# Supplementary Note: Sequential Mutations in a Minibinder Against a DUF4377 Domain-Containing Protein

The target is a DUF4377 domain-containing protein from Segatella.

Target sequence: MFASCLNDDDEPKDKQKTVTLYVSATTGERTGMTGTPHECMLIKEKGEKTWEPCEFNGIKGFTYEKGYEYELLATKTIYANPPADGSSYDYTLIKVVSKMAKGNE

Starting binder sequence: SNYNFEIDEEALKEFRREYRDFGGLFLKMVKLAKKIGPEEAYRELKKKYPKKLKPLKMILKIIREEAKKQ

In silico complex, binder last:
Amino acid sequence: MFASCLNDDDEPKDKQKTVTLYVSATTGERTGMTGTPHECMLIKEKGEKTWEPCEFNGIKGFTYEKGYEYELLATKTIYANPPADGSSYDYTLIKVVSKMAKGNE
Amino acid sequence: SNYNFEIDEEALKEFRREYRDFGGLFLKMVKLAKKIGPEEAYRELKKKYPKKLKPLKMILKIIREEAKKQ
Repeated sequence: MFASCLNDDDEPKDKQKTVTLYVSATTGERTGMTGTPHECMLIKEKGEKTWEPCEFNGIKGFTYEKGYEYELLATKTIYANPPADGSSYDYTLIKVVSKMAKGNE
Repeated sequence: SNYNFEIDEEALKEFRREYRDFGGLFLKMVKLAKKIGPEEAYRELKKKYPKKLKPLKMILKIIREEAKKQ
């Protein structure tokens, strides 16, 4: 038991905020410990300049279709104390604002 | 002693491109490094997570670069 817990009243808590996500019609790849890339979505929070890889199941409640570009409204949960082998945040879909086919038919 | 540094958002994004599933490790390392320094934090977390050496080395590099800005 950690009897010396120092931050009872200041203990950080998970945070949630609503964000707009753009999802690319083209996929990217994610590399990790293995060095073997796998296909994933490319997403970007509104206001950010670069696309980031995101697993196909990485936005809860959302089903991605390659060849469509999306604007989504989503809840971003920012974890105060994520596990060492876990992401520091997750997304949950609120709604699909738009879905537009991008000529990869 | 305590150590002051701030992690640049772009450095965090570069880490996530390679090691997205290790965001928790990143936060644990930064928190510890602010308390005992990046070198000692690396040594402690290397012992606790010996199979996560690649992401730990990248985090250490990032912290060292941010600490130089002081």

All structures here are computed models, and whether a mutation strengthens, weakens or preserves binding is likewise a computed judgement, not a measurement.

## Round 1: D21E

Position 21 of the binder lies in the loop between helices 1 and 2. In the starting design, which is the first parent, D21 forms a salt bridge with target R30, and its backbone hydrogen-bonds with the backbone of target G86. D21E keeps the negative charge and lengthens the side chain by one carbon.

Scoring D21E suggests better binding to the target, so E21 is carried forward. The new residue keeps both the salt bridge with R30 and the backbone pairing with G86. Nearby, the backbone of binder E18 gains a hydrogen bond to R30. The longer acid may suit R30 better, but the contacts are so similar that they explain little of the gain.

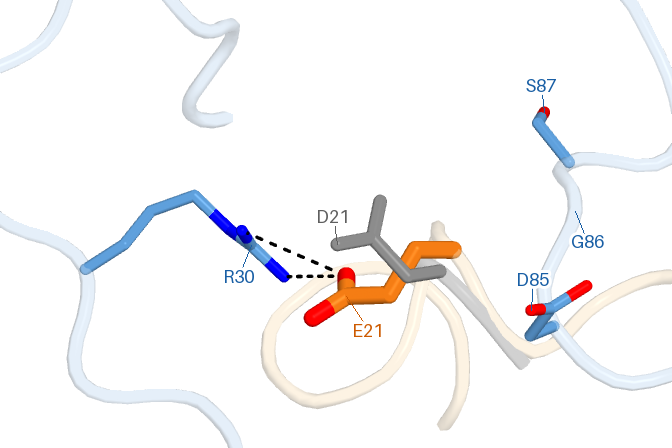
Close-up of D21E, with the old side chain in gray, the new one in orange and target residues R30, D85, G86 and S87 in blue. Here and below, any dashes link polar atoms that lie close in one sampled model; a bond that most other predictions lack is treated as absent in the text.

## Round 2: K52Y

Binder K52 sits in the loop before helix 4, where its side chain rests against target D85. K52Y exchanges a flexible, charged chain for an aromatic ring carrying a hydroxyl group.

K52Y, compared with the parent, is predicted to enhance affinity for the target, and by a large margin. It joins D21E in the new parent. Y52 now lies against both A84 and D85 of the target and hydrogen-bonds to D85. Binder R17 also gains a backbone hydrogen bond to R30 and contact with P53. A likely reason is that tyrosine combines nonpolar contact with a polar group that can serve D85.

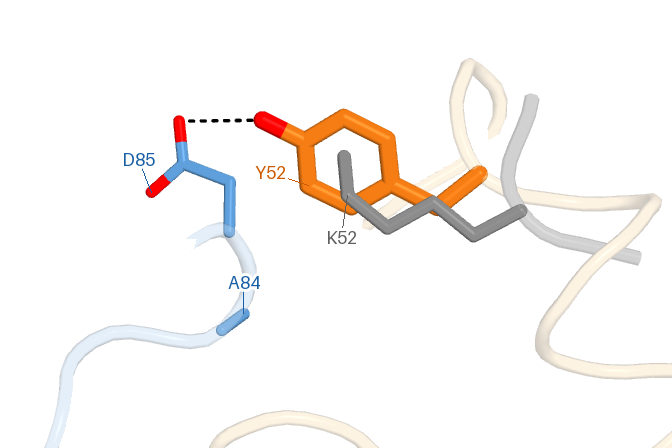
Close-up of K52Y beside target residues A84 and D85.

## Round 3: F22Y and Y49W

Two aromatic residues change together. Binder F22, in the loop leading into helix 2, lies against target M33 and D85. Binder Y49, in the loop before helix 4, lies against target A84. F22Y adds a hydroxyl group, while Y49W brings in a larger ring system.

Predicted binding after F22Y and Y49W is about the same, and the parent stands unchanged. Y22 still meets M33 and D85, and W49 still meets A84. The side chain of binder K28 picks up a hydrogen bond to the backbone of target P82, with no evident benefit. The simplest inference is that each site keeps its aromatic character and therefore its contacts, although a pair tested together could also hide small opposing effects.

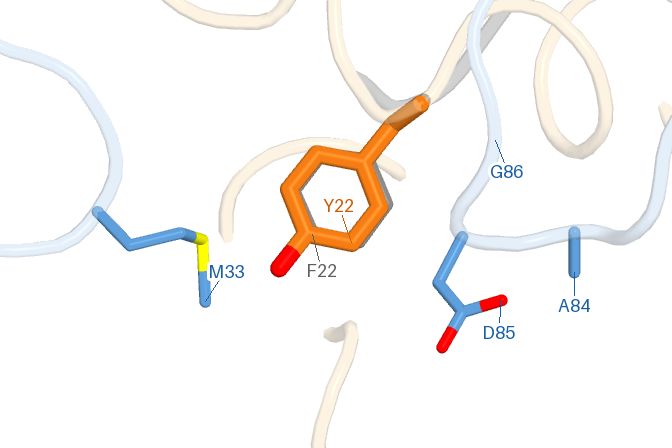
Close-up of F22Y near target residues M33, A84, D85 and G86.

## Round 4: L25V and Y49E

Binder L25, in helix 2, contacts target A84 twice over: its side chain lies against A84, and the two backbones hydrogen-bond. Y49 touches the same alanine from its loop. L25V trims the first side chain, and Y49E replaces an aromatic ring with a negative charge.

With L25V and Y49E in place, binding to the target is predicted to be far weaker than for the parent, so neither mutation is kept. The model does not place either new residue reliably enough for its contacts to be read. Both mutations reduce the nonpolar surface available to A84, which may contribute, but this round cannot divide the loss between them.

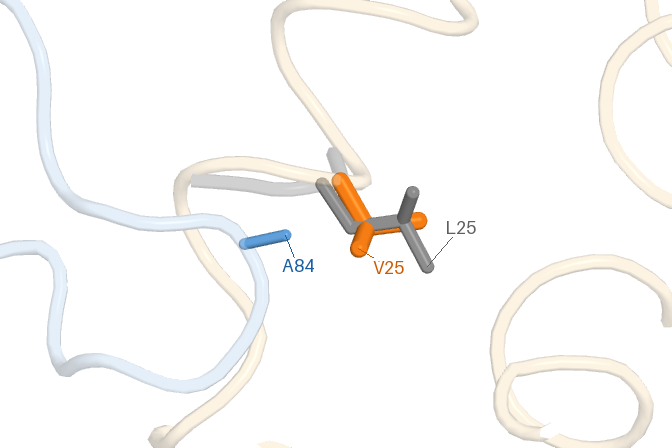
Close-up of L25V at target residue A84.

## Round 5: E18R

Binder E18 lies near the end of helix 1. Its listed contact comes from its backbone, which hydrogen-bonds to target R30. E18R reverses the charge of the side chain.

E18R is evaluated for its effect on binding to the target, and the predicted call is neutral; E18 stays in the parent. R18 keeps the backbone hydrogen bond to R30 and adds a backbone pairing with target G32. Since the contacts here run through the backbone, the identity of the side chain may matter little.

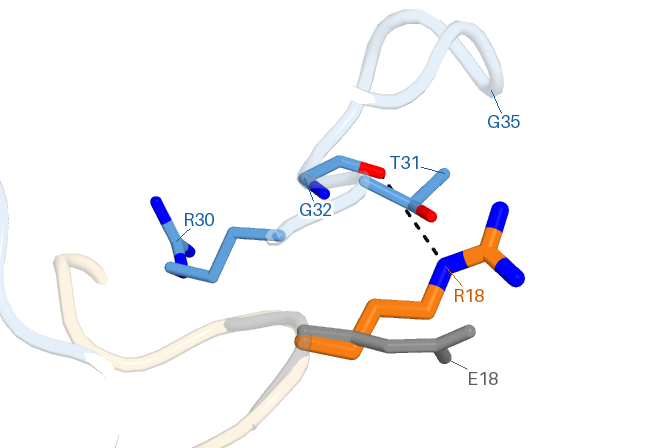
Close-up of E18R near target residues R30, T31, G32 and G35.

## Round 6: F22W

F22 is tested again, this time alone. In the parent it lies against target M33 and D85, and F22W puts a larger aromatic side chain in the same place.

Scoring F22W suggests essentially unchanged binding to the target, and F22 is retained. W22 meets the same two residues. Elsewhere, the side chain of binder E18 contacts T31 and hydrogen-bonds to its backbone, and E21 gains a backbone pairing with target S87. These additions bring no predicted gain. As with tyrosine in round 3, an aromatic side chain appears sufficient to preserve the contact with M33.

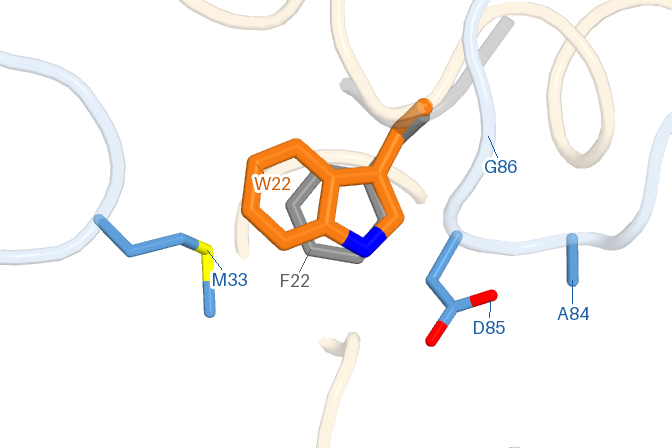
Close-up of F22W near target residues M33, A84, D85 and G86.

## Round 7: L25F

L25 in helix 2 still lies against target A84 and pairs with its backbone. L25F keeps the position nonpolar but replaces the branched chain with a bulkier aromatic ring.

L25F, compared with the parent, is predicted to reduce affinity for the target severely, and L25 remains. F25 itself retains both contacts with A84. The losses appear around it: binder R16 no longer forms its salt bridge with target E52, and binder K28 and Y52 no longer rest against A84. The ring is probably too large to fit here without disturbing its neighbors.

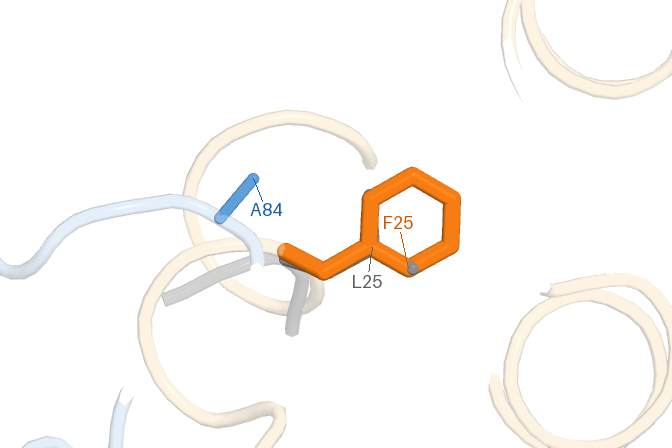
Close-up of L25F at target residue A84.

## Round 8: E18A

Position 18 returns, with E18 again hydrogen-bonding to target R30 through its backbone. E18A removes the charge and most of the side chain.

Predicted binding after E18A is about the same, so the parent does not change. A18 keeps the backbone hydrogen bond to R30 and pairs with the backbone of G32, as R18 does in round 5. In this model binder K13 loses its salt bridge with target E48, yet the prediction holds steady. Acidic, basic and small side chains are all tolerated here, which fits a contact made mainly by the backbone.

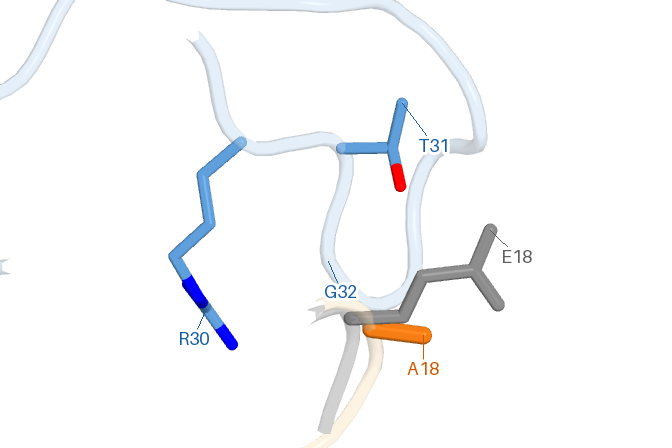
Close-up of E18A near target residues R30, T31 and G32.

## Round 9: E21D

This mutation restores the starting residue at position 21, now with Y52 present. The parent's E21 forms a salt bridge with target R30 and a backbone pairing with target G86.

With E21D in place, binding to the target is predicted to be weaker than for the parent, and E21 stays. D21 retains both contacts and sits close to target E55, which carries the same charge. The side chain of binder R17 also gains a hydrogen bond to the backbone of W51. The result agrees with round 1 in preferring the longer acid, though the contacts again do not clearly show why.

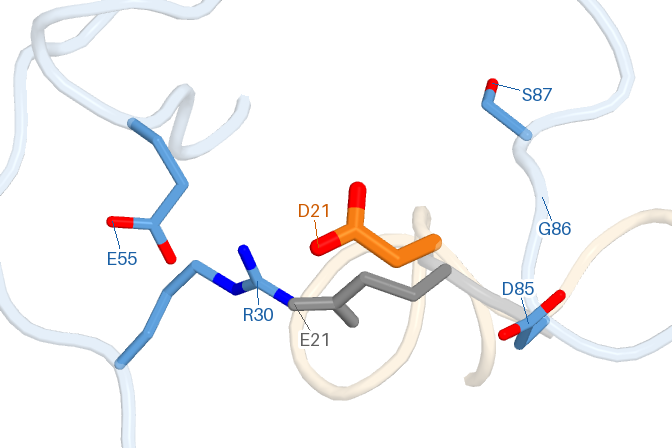
Close-up of E21D near target residues R30, E55, D85, G86 and S87.

## Round 10: K13D

Binder K13, in helix 1, forms a salt bridge with target E48. K13D reverses its charge and shortens the side chain.

K13D is evaluated for its effect on binding to the target, and the predicted call is unfavorable. K13 is retained. D13 loses the salt bridge and has only marginal contact with target T50. The likely reason is electrostatic: a basic residue facing E48 is replaced by an acidic one, which would be repelled rather than attracted.

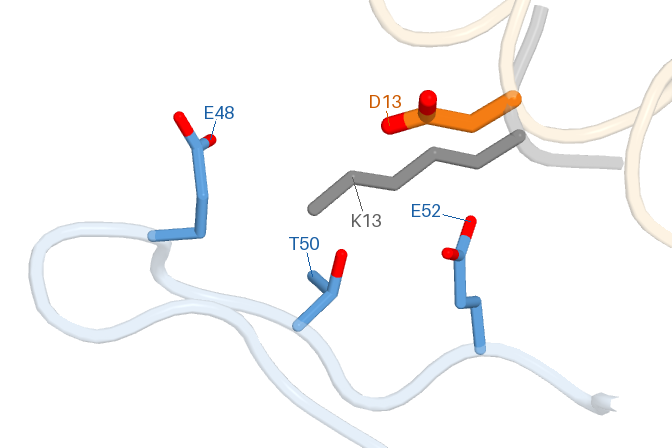
Close-up of K13D near target residues E48, T50 and E52.

## Round 11: L25V

Here L25V is made without a partner. The parent's L25 still has its side chain and backbone contacts with target A84, and valine is the smaller nonpolar replacement.

Scoring L25V suggests much poorer binding to the target, so L25 is kept. V25 holds on to both A84 contacts, but binder R16 loses its salt bridge with E52 and its hydrogen bond to Y89. L25V alone is thus enough for a large predicted loss, while the separate effect of Y49E in round 4 remains unknown. With phenylalanine also disfavored, leucine's size and shape seem to matter at this site.

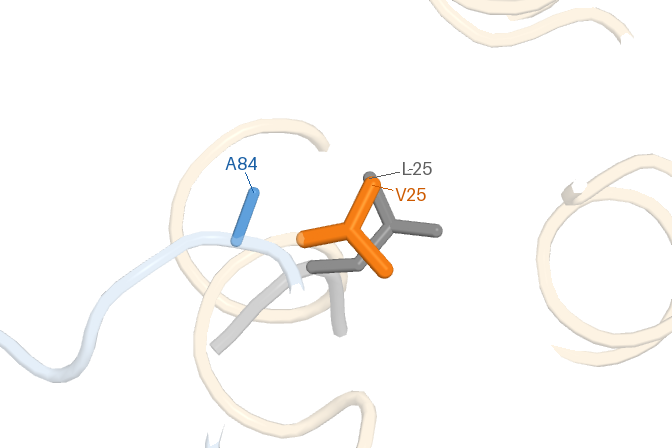
Close-up of L25V, tested alone, at target residue A84.

## Round 12: R16H and E18R

Both mutations fall in helix 1. Binder R16 forms a salt bridge with target E52, and it hydrogen-bonds to and lies against target Y89. E18 contacts R30 through its backbone. R16H substitutes a smaller aromatic side chain, and E18R again reverses the charge at position 18.

R16H and E18R together, compared with the parent, are predicted to enhance affinity for the target. Both are carried forward alongside E21 and Y52. H16 keeps its contact with Y89, while binder R17 takes up the salt bridge with E52. R18 retains the backbone bond to R30, and its side chain now contacts T31 and hydrogen-bonds to the backbones of T31 and G32. Binder R20 reaches S87 and Y89. E18R alone is neutral in round 5, so R16H or the combination may matter more, but R16H is not isolated.

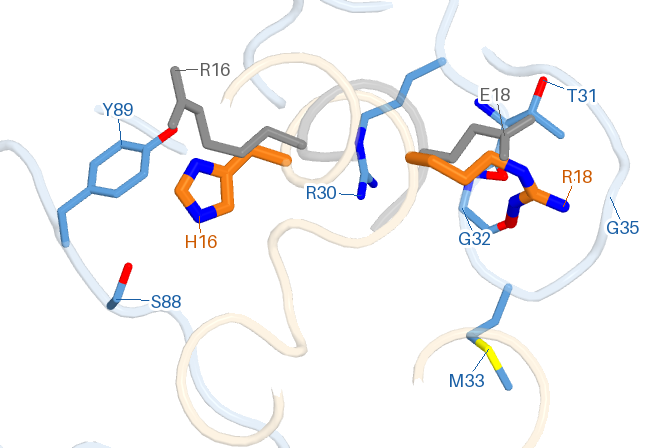
Close-up of E18R and R16H near target residues R30, T31, G32, M33, G35, S88 and Y89.

## Round 13: R17I

In the new parent, binder R17 forms a salt bridge with target E52, lies against E52 and P53, and hydrogen-bonds to R30 through its backbone. R17I substitutes a nonpolar side chain in helix 1.

Predicted binding after R17I is far weaker, and R17 remains. I17 keeps the backbone bond to R30 and the contact with P53 but cannot form a salt bridge with E52. Binder K28 gains a hydrogen bond to N81, whereas R20 loses its contacts with S87, Y89 and D90. Loss of the positive charge facing E52 is a plausible main cause.

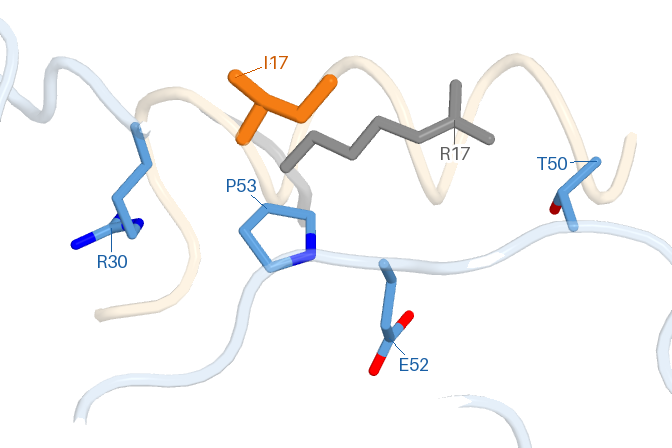
Close-up of R17I near target residues R30, T50, E52 and P53.

## Round 14: L25W

L25 continues to meet target A84 through its side chain and backbone. L25W introduces the bulkiest of the natural side chains.

With L25W in place, binding to the target is predicted to be far weaker than for the parent, and leucine stays. The model gives no dependable placement for W25, so its contacts cannot be described. The result does fit the earlier inference that an aromatic ring is too large for this position.

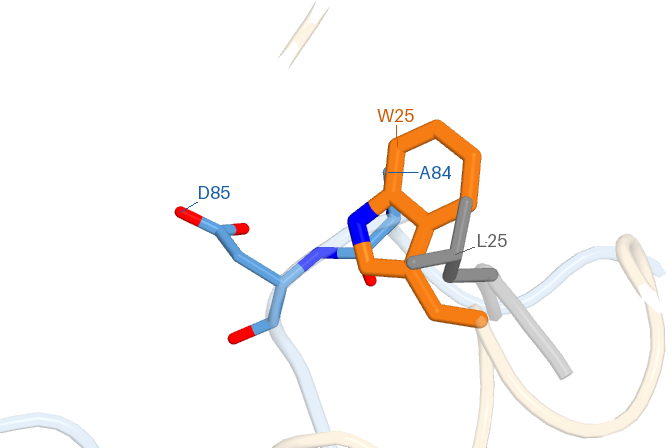
Close-up of L25W near target residues A84 and D85.

## Round 15: R18K

Binder R18 now contacts T31, hydrogen-bonds through its side chain to the backbones of T31 and G32, and uses its own backbone to reach R30. R18K keeps the positive charge on a different side chain.

R18K is evaluated for its effect on binding to the target, and the predicted call is neutral; the parent keeps R18. K18 retains only the backbone bond to R30. The extra side-chain contacts made by arginine therefore seem to add little.

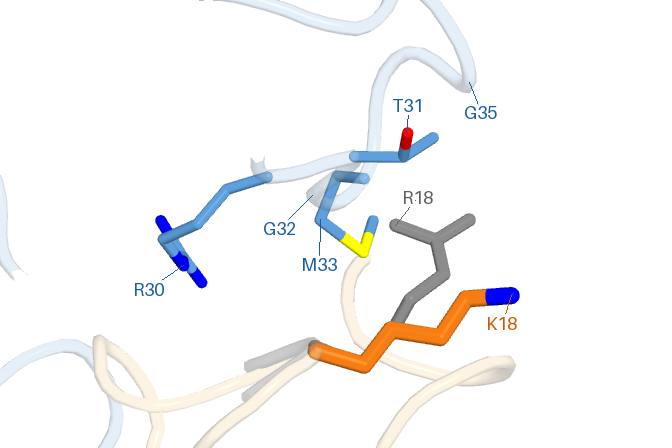
Close-up of R18K near target residues R30, T31, G32, M33 and G35.

## Round 16: K54R

Binder K54, in helix 4, has only slight contact with target M33. K54R exchanges one positively charged side chain for another.

Scoring K54R suggests about the same binding to the target, and K54 is left in place. R54 has the same slight contact with M33. With the charge preserved and so little contact at stake, a neutral result is unsurprising.

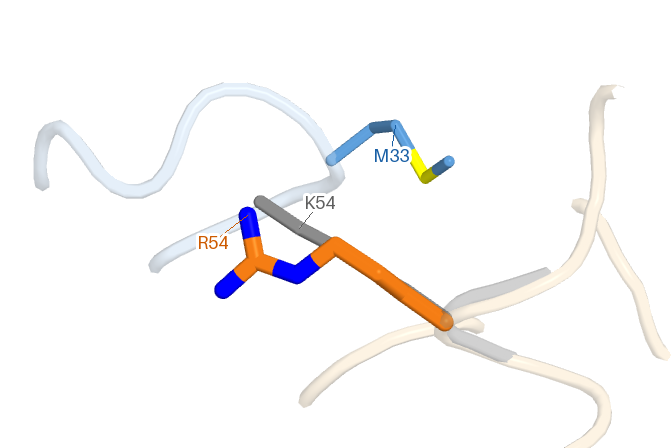
Close-up of K54R near target residue M33.

## Round 17: K28Q

Binder K28, in helix 2, rests against target A84. K28Q removes the positive charge but leaves a polar side chain.

K28Q, compared with the parent, is predicted to preserve affinity for the target, and K28 is retained. Q28 makes only marginal contact with P82 and A84. The parent shows no salt bridge from K28, so its charge probably contributes little.

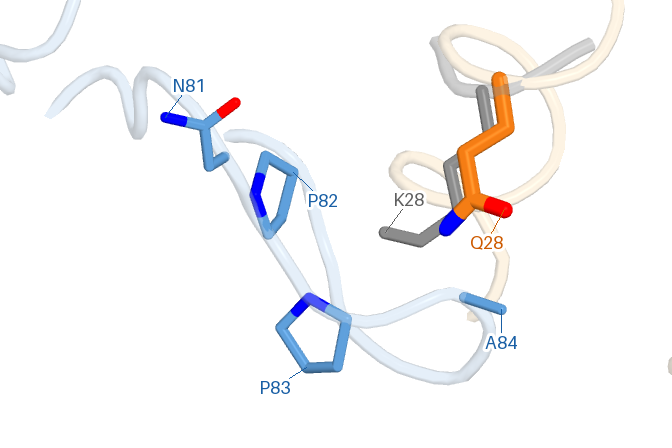
Close-up of K28Q near target residues N81, P82, P83 and A84.

## Round 18: R18G and E21A

The last pair removes two side chains near target R30. R18 has the contacts described in round 15. E21 forms a salt bridge with R30 and pairs with the backbone of G86, and it also lies near the like-charged E55. R18G leaves no side chain, and E21A leaves only a methyl group.

Predicted binding after R18G and E21A is far weaker, and both are rejected. G18 has only faint contact with R30, T31 and G32. A21 keeps the backbone pairing with G86 but loses the salt bridge. New hydrogen bonds from binder H16, R20 and K54 do not compensate. Leaving R30 without its acidic partner is a likely contributor, though the two mutations are not separated.

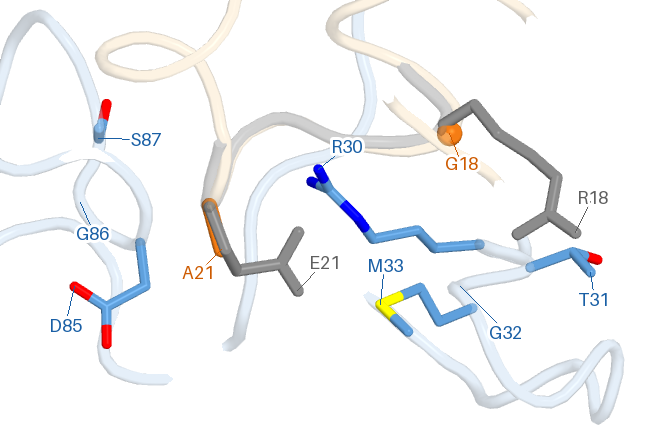
Close-up of E21A and R18G near target residues R30, T31, G32, M33, D85, G86 and S87.

## Final design

The best design is the parent established in round 12. It differs from the starting design by R16H, E18R, D21E and K52Y, and it is predicted to bind far better.

Final binder sequence: SNYNFEIDEEALKEFHRRYREFGGLFLKMVKLAKKIGPEEAYRELKKKYPKYLKPLKMILKIIREEAKKQ

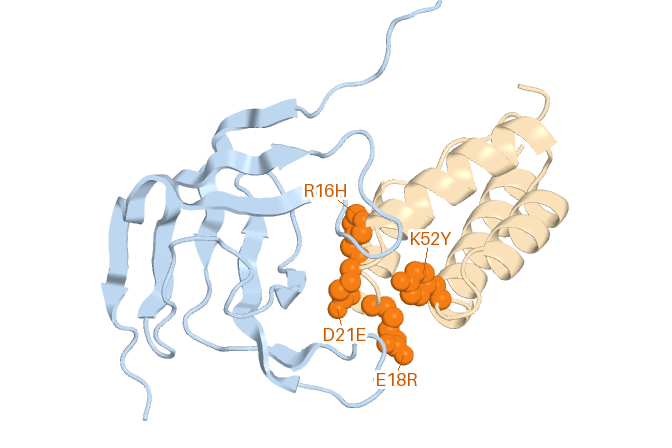
The whole final complex, with the target in pale blue, the binder in pale orange and the side chains that differ from the start shown as orange spheres.

## What this target wants from a binder

The predictions favor charge matching along helix 1 and the loop after it. Position 17 should be basic to face target E52, and position 13 should not be acidic, because it faces E48. Position 21 favors an acid for R30, with glutamate preferred over aspartate in both directions tested. Removing that acid accompanies a large predicted loss, but only together with R18G.

Around target A84, position 25 is the most demanding site: leucine is favored, while valine, phenylalanine and tryptophan are all predicted to be much worse. Tyrosine at position 52 is strongly favored over lysine, probably because it serves both A84 and D85. Position 22 accepts any of the three large aromatic residues against M33, although tyrosine is tested only alongside Y49W. Position 49 tolerates tryptophan in that same pair; a negative charge there is unresolved.

Histidine at position 16 is promising against Y89, but it is tested only with E18R. Position 18 is permissive, accepting glutamate, arginine, alanine and lysine, with glycine uncertain. Positions 28 and 54 tolerate the single conservative changes tried. The predictions therefore favor protecting L25, R17, E21 and Y52 first, and exploring the more permissive positions afterwards.